The target is a CBS domain-containing protein from Burkholderiales.

Target sequence: MPIMECCNIGVVCCDADASIPQVAELMRRHHVGDVVVVEYQDDKRIPVGIVTDRDIVMETVALQVDTEVFTAGDLMSAPVVSVQKDDGFIETLRLMRNNKIRRLPVVSADGALYGIVTADDIVRLLAMELSMMTSAIVEQPIREGRLRK

Starting minibinder sequence: SSERDRRIGEAAAIFLLHNLDLLAEALERAGDGPIDNEALRAYNRARRTEARFGSLLSPEVQREYDRVVSAYEAQ

Backbone model:
Amino acid sequence: MPIMECCNIGVVCCDADASIPQVAELMRRHHVGDVVVVEYQDDKRIPVGIVTDRDIVMETVALQVDTEVFTAGDLMSAPVVSVQKDDGFIETLRLMRNNKIRRLPVVSADGALYGIVTADDIVRLLAMELSMMTSAIVEQPIREGRLRK
Amino acid sequence: SSERDRRIGEAAAIFLLHNLDLLAEALERAGDGPIDNEALRAYNRARRTEARFGSLLSPEVQREYDRVVSAYEAQ
Repeated sequence: MPIMECCNIGVVCCDADASIPQVAELMRRHHVGDVVVVEYQDDKRIPVGIVTDRDIVMETVALQVDTEVFTAGDLMSAPVVSVQKDDGFIETLRLMRNNKIRRLPVVSADGALYGIVTADDIVRLLAMELSMMTSAIVEQPIREGRLRK
Repeated sequence: SSERDRRIGEAAAIFLLHNLDLLAEALERAGDGPIDNEALRAYNRARRTEARFGSLLSPEVQREYDRVVSAYEAQ
């Protein structure tokens, strides 16, 4: 099953020139802990990095530096790790584990930002499908026993 | 202004030295083994910080940058 089936297309993103307070405001406004840093090529958004709320806390606030000095481009994790919209779930989870990340930009074939996927999104979908299959197997034997009495 | 430049340079130095410390620690953890993504992130931040703020950094900070970055690139 391709990752595009469970990704979120409403991606919160910013330019590399966005100030750290501007990035934090995006996080607050949209209730997200990650912002994708993009460059625009023609009318396409190309992901180039990610900034997290942990990055802001650990790399600026905790150091007591003036956050206005720095931008998303200064702080971002780059190069960005991303997946293609047609990539599989297991490969995506393995990539997340190996890179110690919980969210990935999803891109189309031309590299344009398509969406964002979290490990929680994938696990939730797989757990739901497993639960439905398990219920079908378990319920069938139990139901038949009661009816035969 | 020179006061604004001094404040910016101080912030840049703190941020750069922090990332150089992270990079140096990651090099010690790796030894002869593979270098992890935390090291790569710290390295890239250090490179970008020096590129953007280099003219505002003291010679002492610049020497530390050169020392740690050279160690990483030699791996």

All structures and binding outcomes described here are computed, and none has been measured.

With p.His18Phe + p.Leu22Phe, the binder is predicted to bind the target far less readily than the starting design, which serves as the reference until a design improves on it. In binder helix 1, His18 hydrogen-bonds to target Glu59 and rests against Leu63. Phe18 touches both but cannot form that bond, and Phe22 makes no lasting contact. New interactions elsewhere, including a hydrogen bond from binder Asn19 to target Glu59, do not compensate. Placing a nonpolar ring beside a carboxylate may be costly, although the two swaps are not separated.

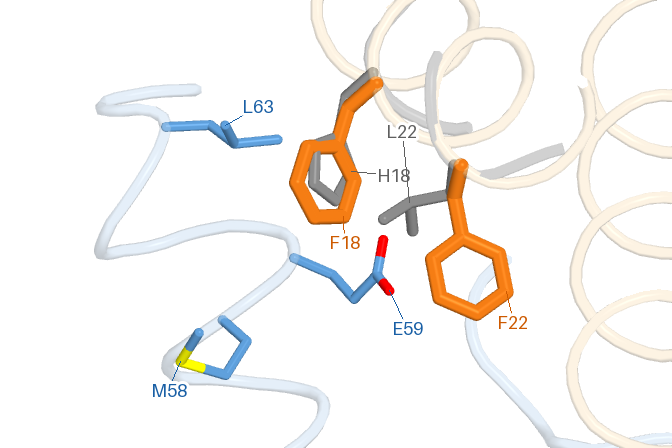
Close-up of p.His18Phe + p.Leu22Phe with target Met58, Glu59 and Leu63, showing old side chains in gray, new ones in orange and target residues in blue. In every panel, a dashed line is a polar contact in that particular model; the text counts only contacts that most of the models share.

Within the binder, the p.Ala26Leu + p.Ala51Arg change greatly decreases predicted affinity. Neither position holds a contact with the target before or after. The binder nevertheless shifts, so that its Ile14 leaves target Leu63 and its Arg48 loses a hydrogen bond to the backbone of target Met76. The effect therefore appears indirect.

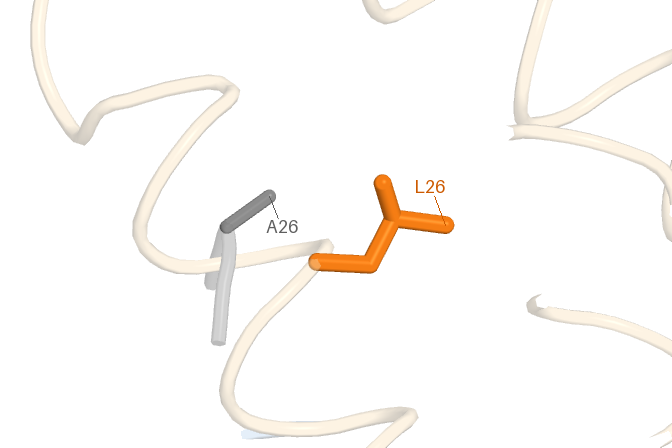
Close-up of p.Ala26Leu, with the old binder superimposed on the new pose and no target residue near enough to draw.

The p.Asn44Leu substitution sharply reduces modelled affinity. In the reference, Asn44 of binder helix 2 hydrogen-bonds to the backbone of Ala78 in a target loop, whereas the variant cannot be placed reliably on the target. Leucine is similar in size but has no amide, which suggests that this stretch of backbone needs a polar partner.

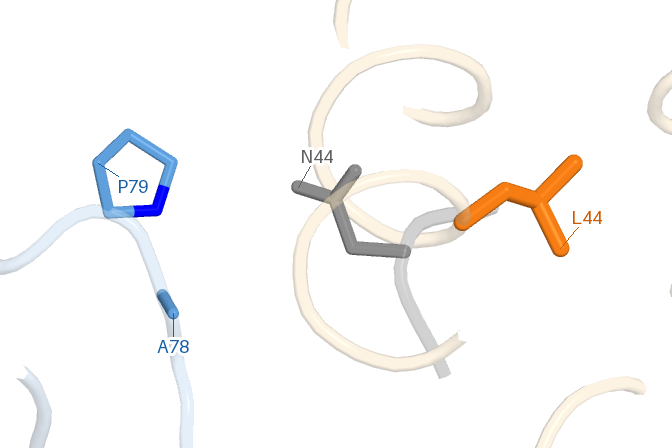
The p.Asn44Leu variant laid onto the reference pose, with target Ala78 and Pro79.

Carrying p.Asn37Thr, the binder is expected to bind about as before. Binder Asn37 hydrogen-bonds to target Asn99, while the shorter threonine only lies against it. Binder Arg41 gains a salt bridge to target Asp55 and a hydrogen bond to Ser77, and binder Leu40 meets target Pro79, but binder Arg48 loses its bond to target Met76. These changes may offset one another, and the starting design remains the reference.

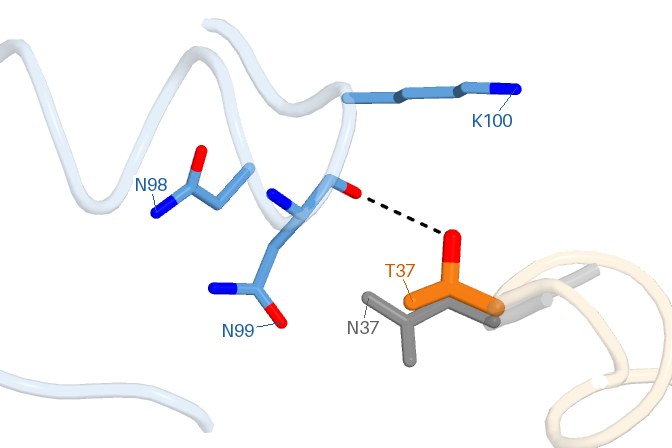
The p.Asn37Thr swap beside target Asn98, Asn99 and Lys100.

The p.Arg41Ile change increases the binder's predicted affinity. Both side chains at this helix 2 position lie against target Ser77, but isoleucine is compact, uncharged and less flexible. Neighboring Leu40 now settles on target Pro79, while hydrogen bonds from binder Asn37 to target Asn99 and from binder Arg48 to the target Met76 backbone disappear. A snugger nonpolar fit along the loop plausibly outweighs those losses. This design becomes the reference.

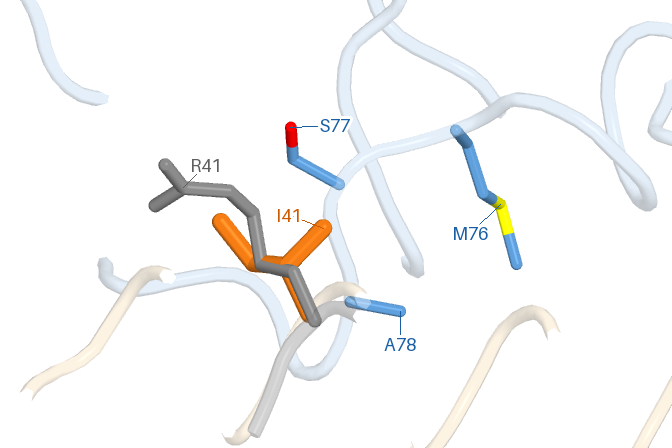
The p.Arg41Ile swap with target Met76, Ser77 and Ala78.

The p.Leu40Trp + p.Arg45Ile substitutions are roughly neutral with respect to computed affinity. Binder Trp40 covers target Pro79 as leucine does. Binder Arg45 forms salt bridges with target Asp55 and Glu59 and hydrogen-bonds to the Leu75 backbone, whereas Ile45 only grazes the nearby loop. Binder Asn44 also loses its backbone bond, but binder Asn19 and Arg48 gain hydrogen bonds to target Glu59 and Met76, respectively. Those bonds or the larger ring may compensate. Neither swap is kept.

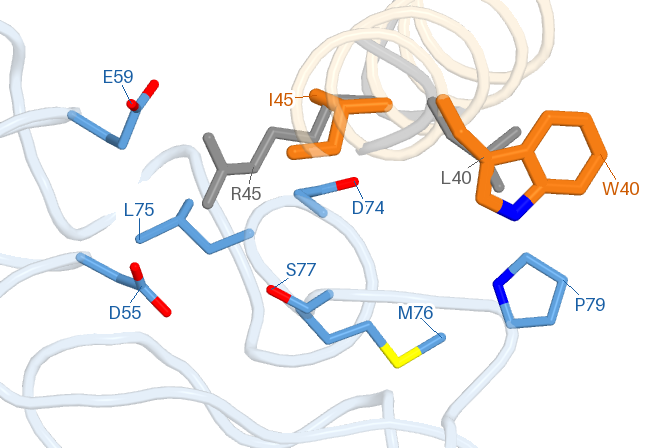
The p.Leu40Trp + p.Arg45Ile swaps with target Asp55, Glu59, Asp74 to Ser77, and Pro79.

With p.Ile41Val + p.Arg48Glu, the binder is predicted to bind less readily. Binder Val41 still touches target Ser77. Binder Arg48, however, hydrogen-bonds to the target Gly73 backbone and pairs with Asp74 in the reference, and Glu48 holds no contact at all. Charge reversal near an acidic residue is the likelier cause, though the smaller valine may contribute.

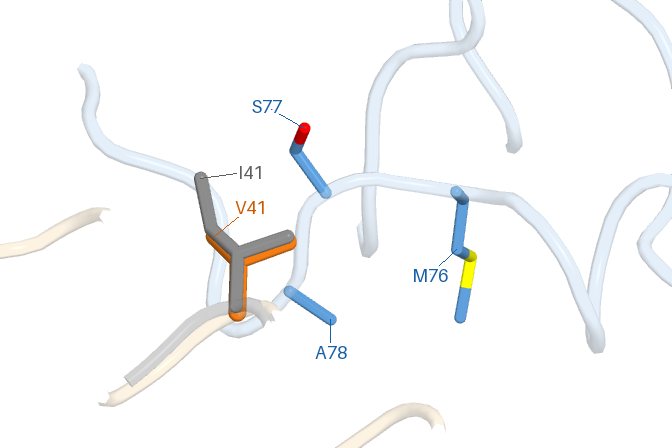
The p.Ile41Val swap with target Met76, Ser77 and Ala78.

On its own, the p.Ala26Leu change greatly decreases modelled affinity. Ala26 in binder helix 1 has no persistent target contact, yet the variant has no dependable binding pose. The contacts do not explain this result. One possibility is that the bulkier side chain disturbs the packing of the binder's own helices.

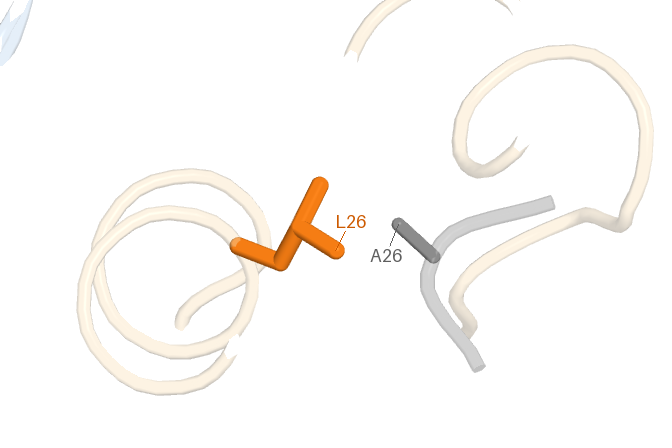
The p.Ala26Leu variant laid onto the reference pose, with no target residue near enough to draw.

The p.Ile14Val substitution is about neutral for predicted affinity. Ile14 in binder helix 1 lies against target Leu63 and Val65, while valine, one carbon smaller, reaches only Val65. This part of the hydrophobic patch appears to tolerate a modest loss of bulk. The reference keeps isoleucine.

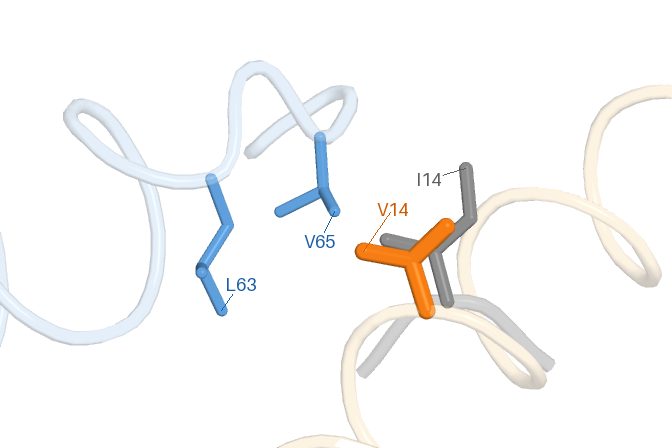
The p.Ile14Val swap beside target Leu63 and Val65.

Bearing p.Arg45Tyr, the binder is expected to bind less readily. Tyrosine preserves the packing against target Glu59 and Leu75 and the bond to the Leu75 backbone, but forfeits the salt bridges. Binder His18 loses its bond to target Glu59, and binder Leu40 and Ile41 leave the target loop, although binder Phe15 and Arg48 gain contacts. Since isoleucine here is tolerated alongside p.Leu40Trp, lost charge may not be the whole explanation, and the rigid ring may also unsettle its surroundings.

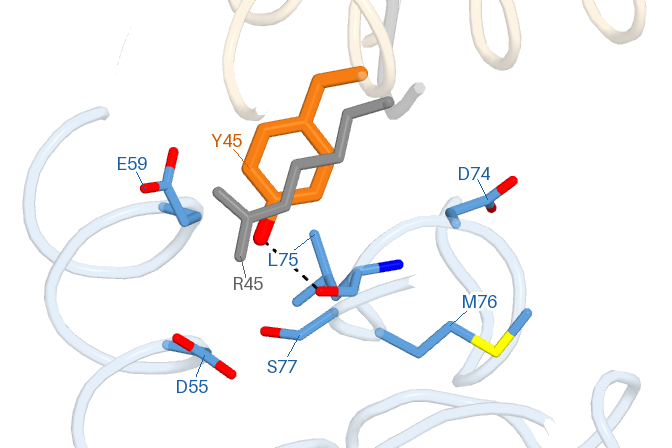
The p.Arg45Tyr swap with target Asp55, Glu59 and Asp74 to Ser77.

Within the binder, the p.Asn19Gln + p.Asn37Arg change increases computed affinity. Binder Asn19 only brushes target Glu59, but glutamine, one methylene longer, hydrogen-bonds to it. Binder Asn37 scarcely reaches target Asn99, whereas arginine lies along Val81 and Asn99 and hydrogen-bonds to the Pro79 backbone. Binder Phe15 also gains contact with target Glu59. Both swaps seem to close gaps with longer side chains, and neither can be credited alone. This design, which retains p.Arg41Ile, becomes the reference.

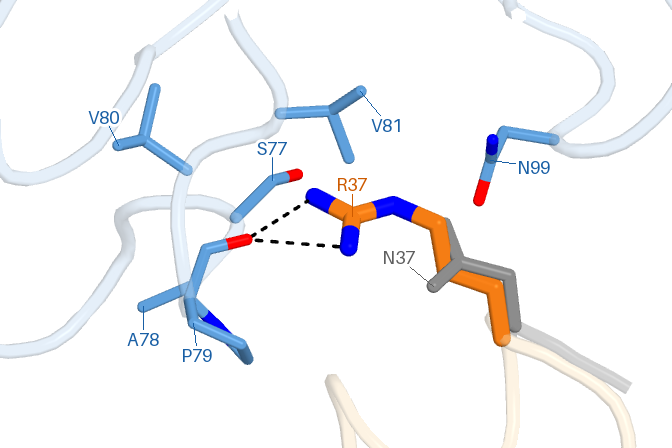
The p.Asn37Arg swap with target Ser77 to Val81 and Asn99.

The p.Ala11Phe + p.Ile41Lys substitutions reduce predicted affinity. Ala11 in binder helix 1 fits against target Val69 and Phe70, while the ring contacts Val65, Asp66 and Phe70 and gives up Val69. Binder Lys41 still meets target Ser77, but binder Arg37 loses target Val81. The ring may be too large for its site, or lysine may restore the apparent disadvantage of a long, charged residue at position 41.

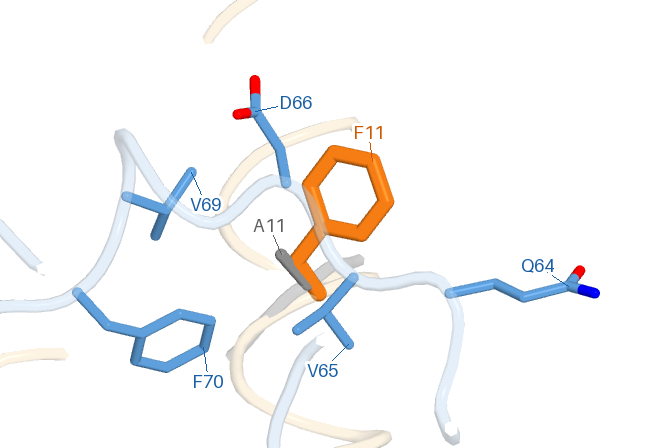
The p.Ala11Phe swap with target Gln64, Val65, Asp66, Val69 and Phe70.

With p.Ala12Met + p.Gln19Arg, the binder is predicted to bind far less readily. Binder Ala12 only skims target Phe70, whereas methionine presses on Val69 and Phe70, and binder Ala11 loses both. Binder Arg19 forms a salt bridge with target Glu59 in place of glutamine's hydrogen bond, while binder Arg45 loses its own bridge to that residue. Each new side chain may thus displace an existing interaction.

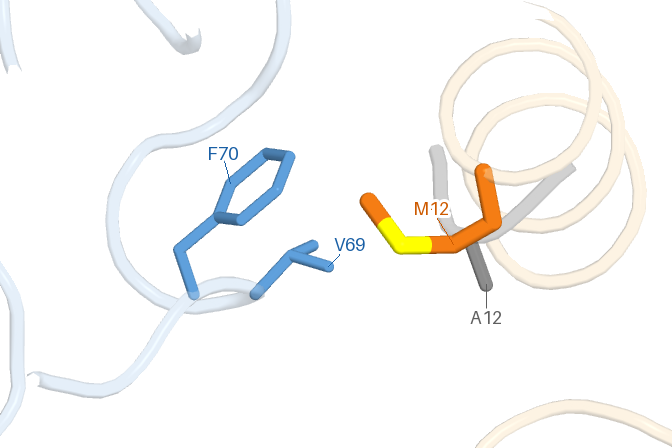
The p.Ala12Met swap beside target Val69 and Phe70.

The p.Asn44Gly + p.Pro59Ala change greatly decreases the binder's modelled affinity. No trustworthy pose emerges, so new contacts cannot be assigned. Glycine removes the side chain that bonds to the target Ala78 backbone and tends to weaken helices, while Pro59 in binder helix 3 has no stable target contact to lose. The result agrees with p.Asn44Leu, although a structural cost of replacing the proline cannot be excluded.

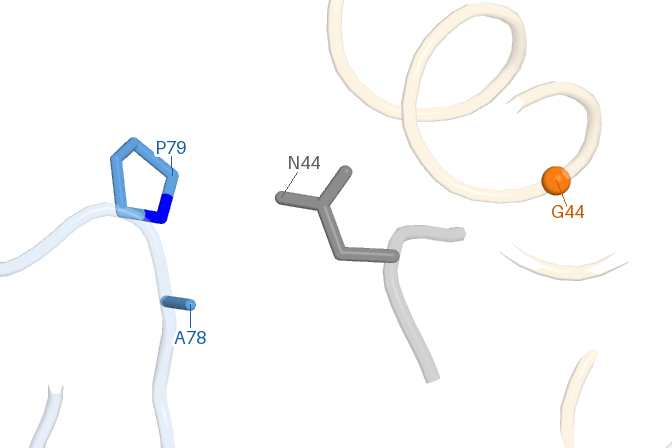
The p.Asn44Gly swap, with the variant laid onto the reference pose beside target Ala78 and Pro79.

The p.Ala12Trp substitution sharply reduces computed affinity. Where alanine hardly meets the target, tryptophan lies against target Phe70 and Asp74. However, binder Ile8 loses target Val69, and binder Ala11 loses both Val69 and Phe70. As in the methionine design, bulk at position 12 appears to wedge helix 1 away from the hydrophobic patch.

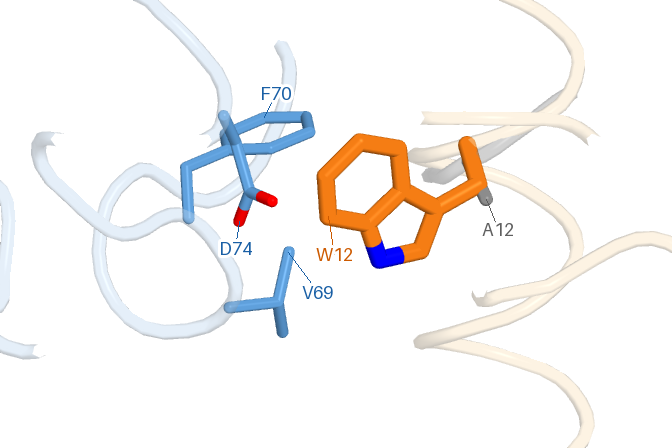
The p.Ala12Trp swap with target Val69, Phe70 and Asp74.

Carrying p.Ala11His + p.Ala26Leu, the binder is expected to bind far less readily. Its placement on the target becomes uncertain. Histidine puts a larger, polar ring where alanine meets target Val69 and Phe70, which may be unfavorable. However, p.Ala26Leu alone already produces a large predicted loss, so this design says little about histidine itself.

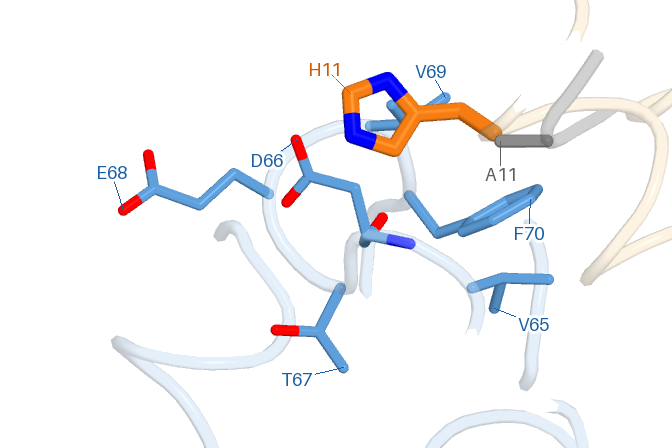
The p.Ala11His swap, with the variant laid onto the reference pose beside target Val65 to Phe70.

Within the binder, the p.Arg37Lys + p.Leu40Phe change greatly decreases predicted affinity. In the reference, both binder residues engage target Pro79, Arg37 through a backbone hydrogen bond and Leu40 through packing. The variant yields no reliable pose. Lysine keeps the charge but lacks arginine's flat guanidinium group, which may matter here. The earlier tolerance of tryptophan at position 40 points toward lysine as the cause, but neither swap is tested alone.

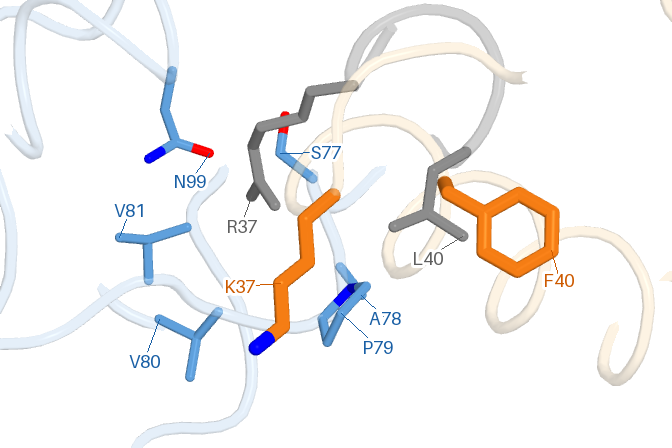
The p.Arg37Lys + p.Leu40Phe variant laid onto the reference pose, with target Ser77 to Val81 and Asn99.

The best design overall carries p.Asn19Gln + p.Asn37Arg + p.Arg41Ile. It is predicted to bind far better than the starting design, and its interface is modelled with confidence.

Final minibinder sequence: SSERDRRIGEAAAIFLLHQLDLLAEALERAGDGPIDREALIAYNRARRTEARFGSLLSPEVQREYDRVVSAYEAQ

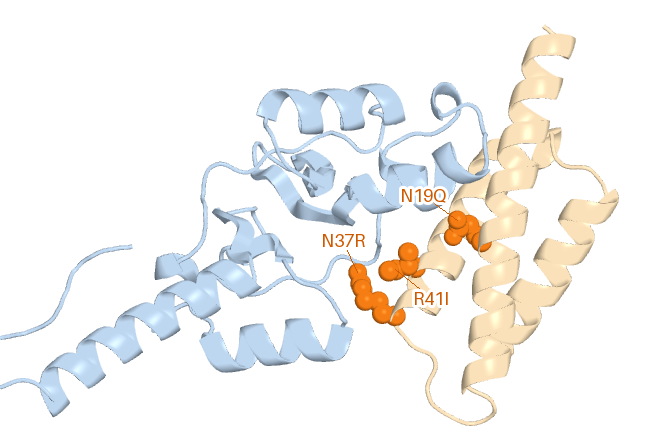
The whole final complex, with the target in pale blue, the binder in pale orange and the side chains that differ from the start as orange spheres.

The predictions favor a binder whose helix 1 fits closely against the target's hydrophobic Leu63, Val65, Val69, Phe70 and Leu75. Binder Ile8, Ala11, Ile14 and Phe15 cover this surface, helped by Phe53 from helix 2. Position 14 accepts valine, while position 12, and possibly 11, is best kept small. Beside this patch, target Glu59 appears to favor hydrogen-bond donors, supplied by binder His18 and Gln19.

Along helix 2, the favored side chains follow the target from Gly73 to Val81. Binder Arg37, Asn44, Arg45 and Arg48 hydrogen-bond to its backbone, while nonpolar Leu40 and Ile41 rest on target Pro79 and Ser77. Isoleucine at position 41 is the one predicted gain traced to a single swap. Binder Arg45, Arg48 and Arg52 also complement the target's acidic Asp55, Glu59 and Asp74, although Arg45 is replaceable in one paired design.

The predictions argue against removing the amide of binder Asn44, adding bulk at position 12, placing tyrosine at 45, or placing leucine at 26, even though that position lies outside the interface. On the weaker evidence of paired swaps, they also disfavor phenylalanine at 18, arginine at 19, lysine at 37 or 41, and a negative charge at 48.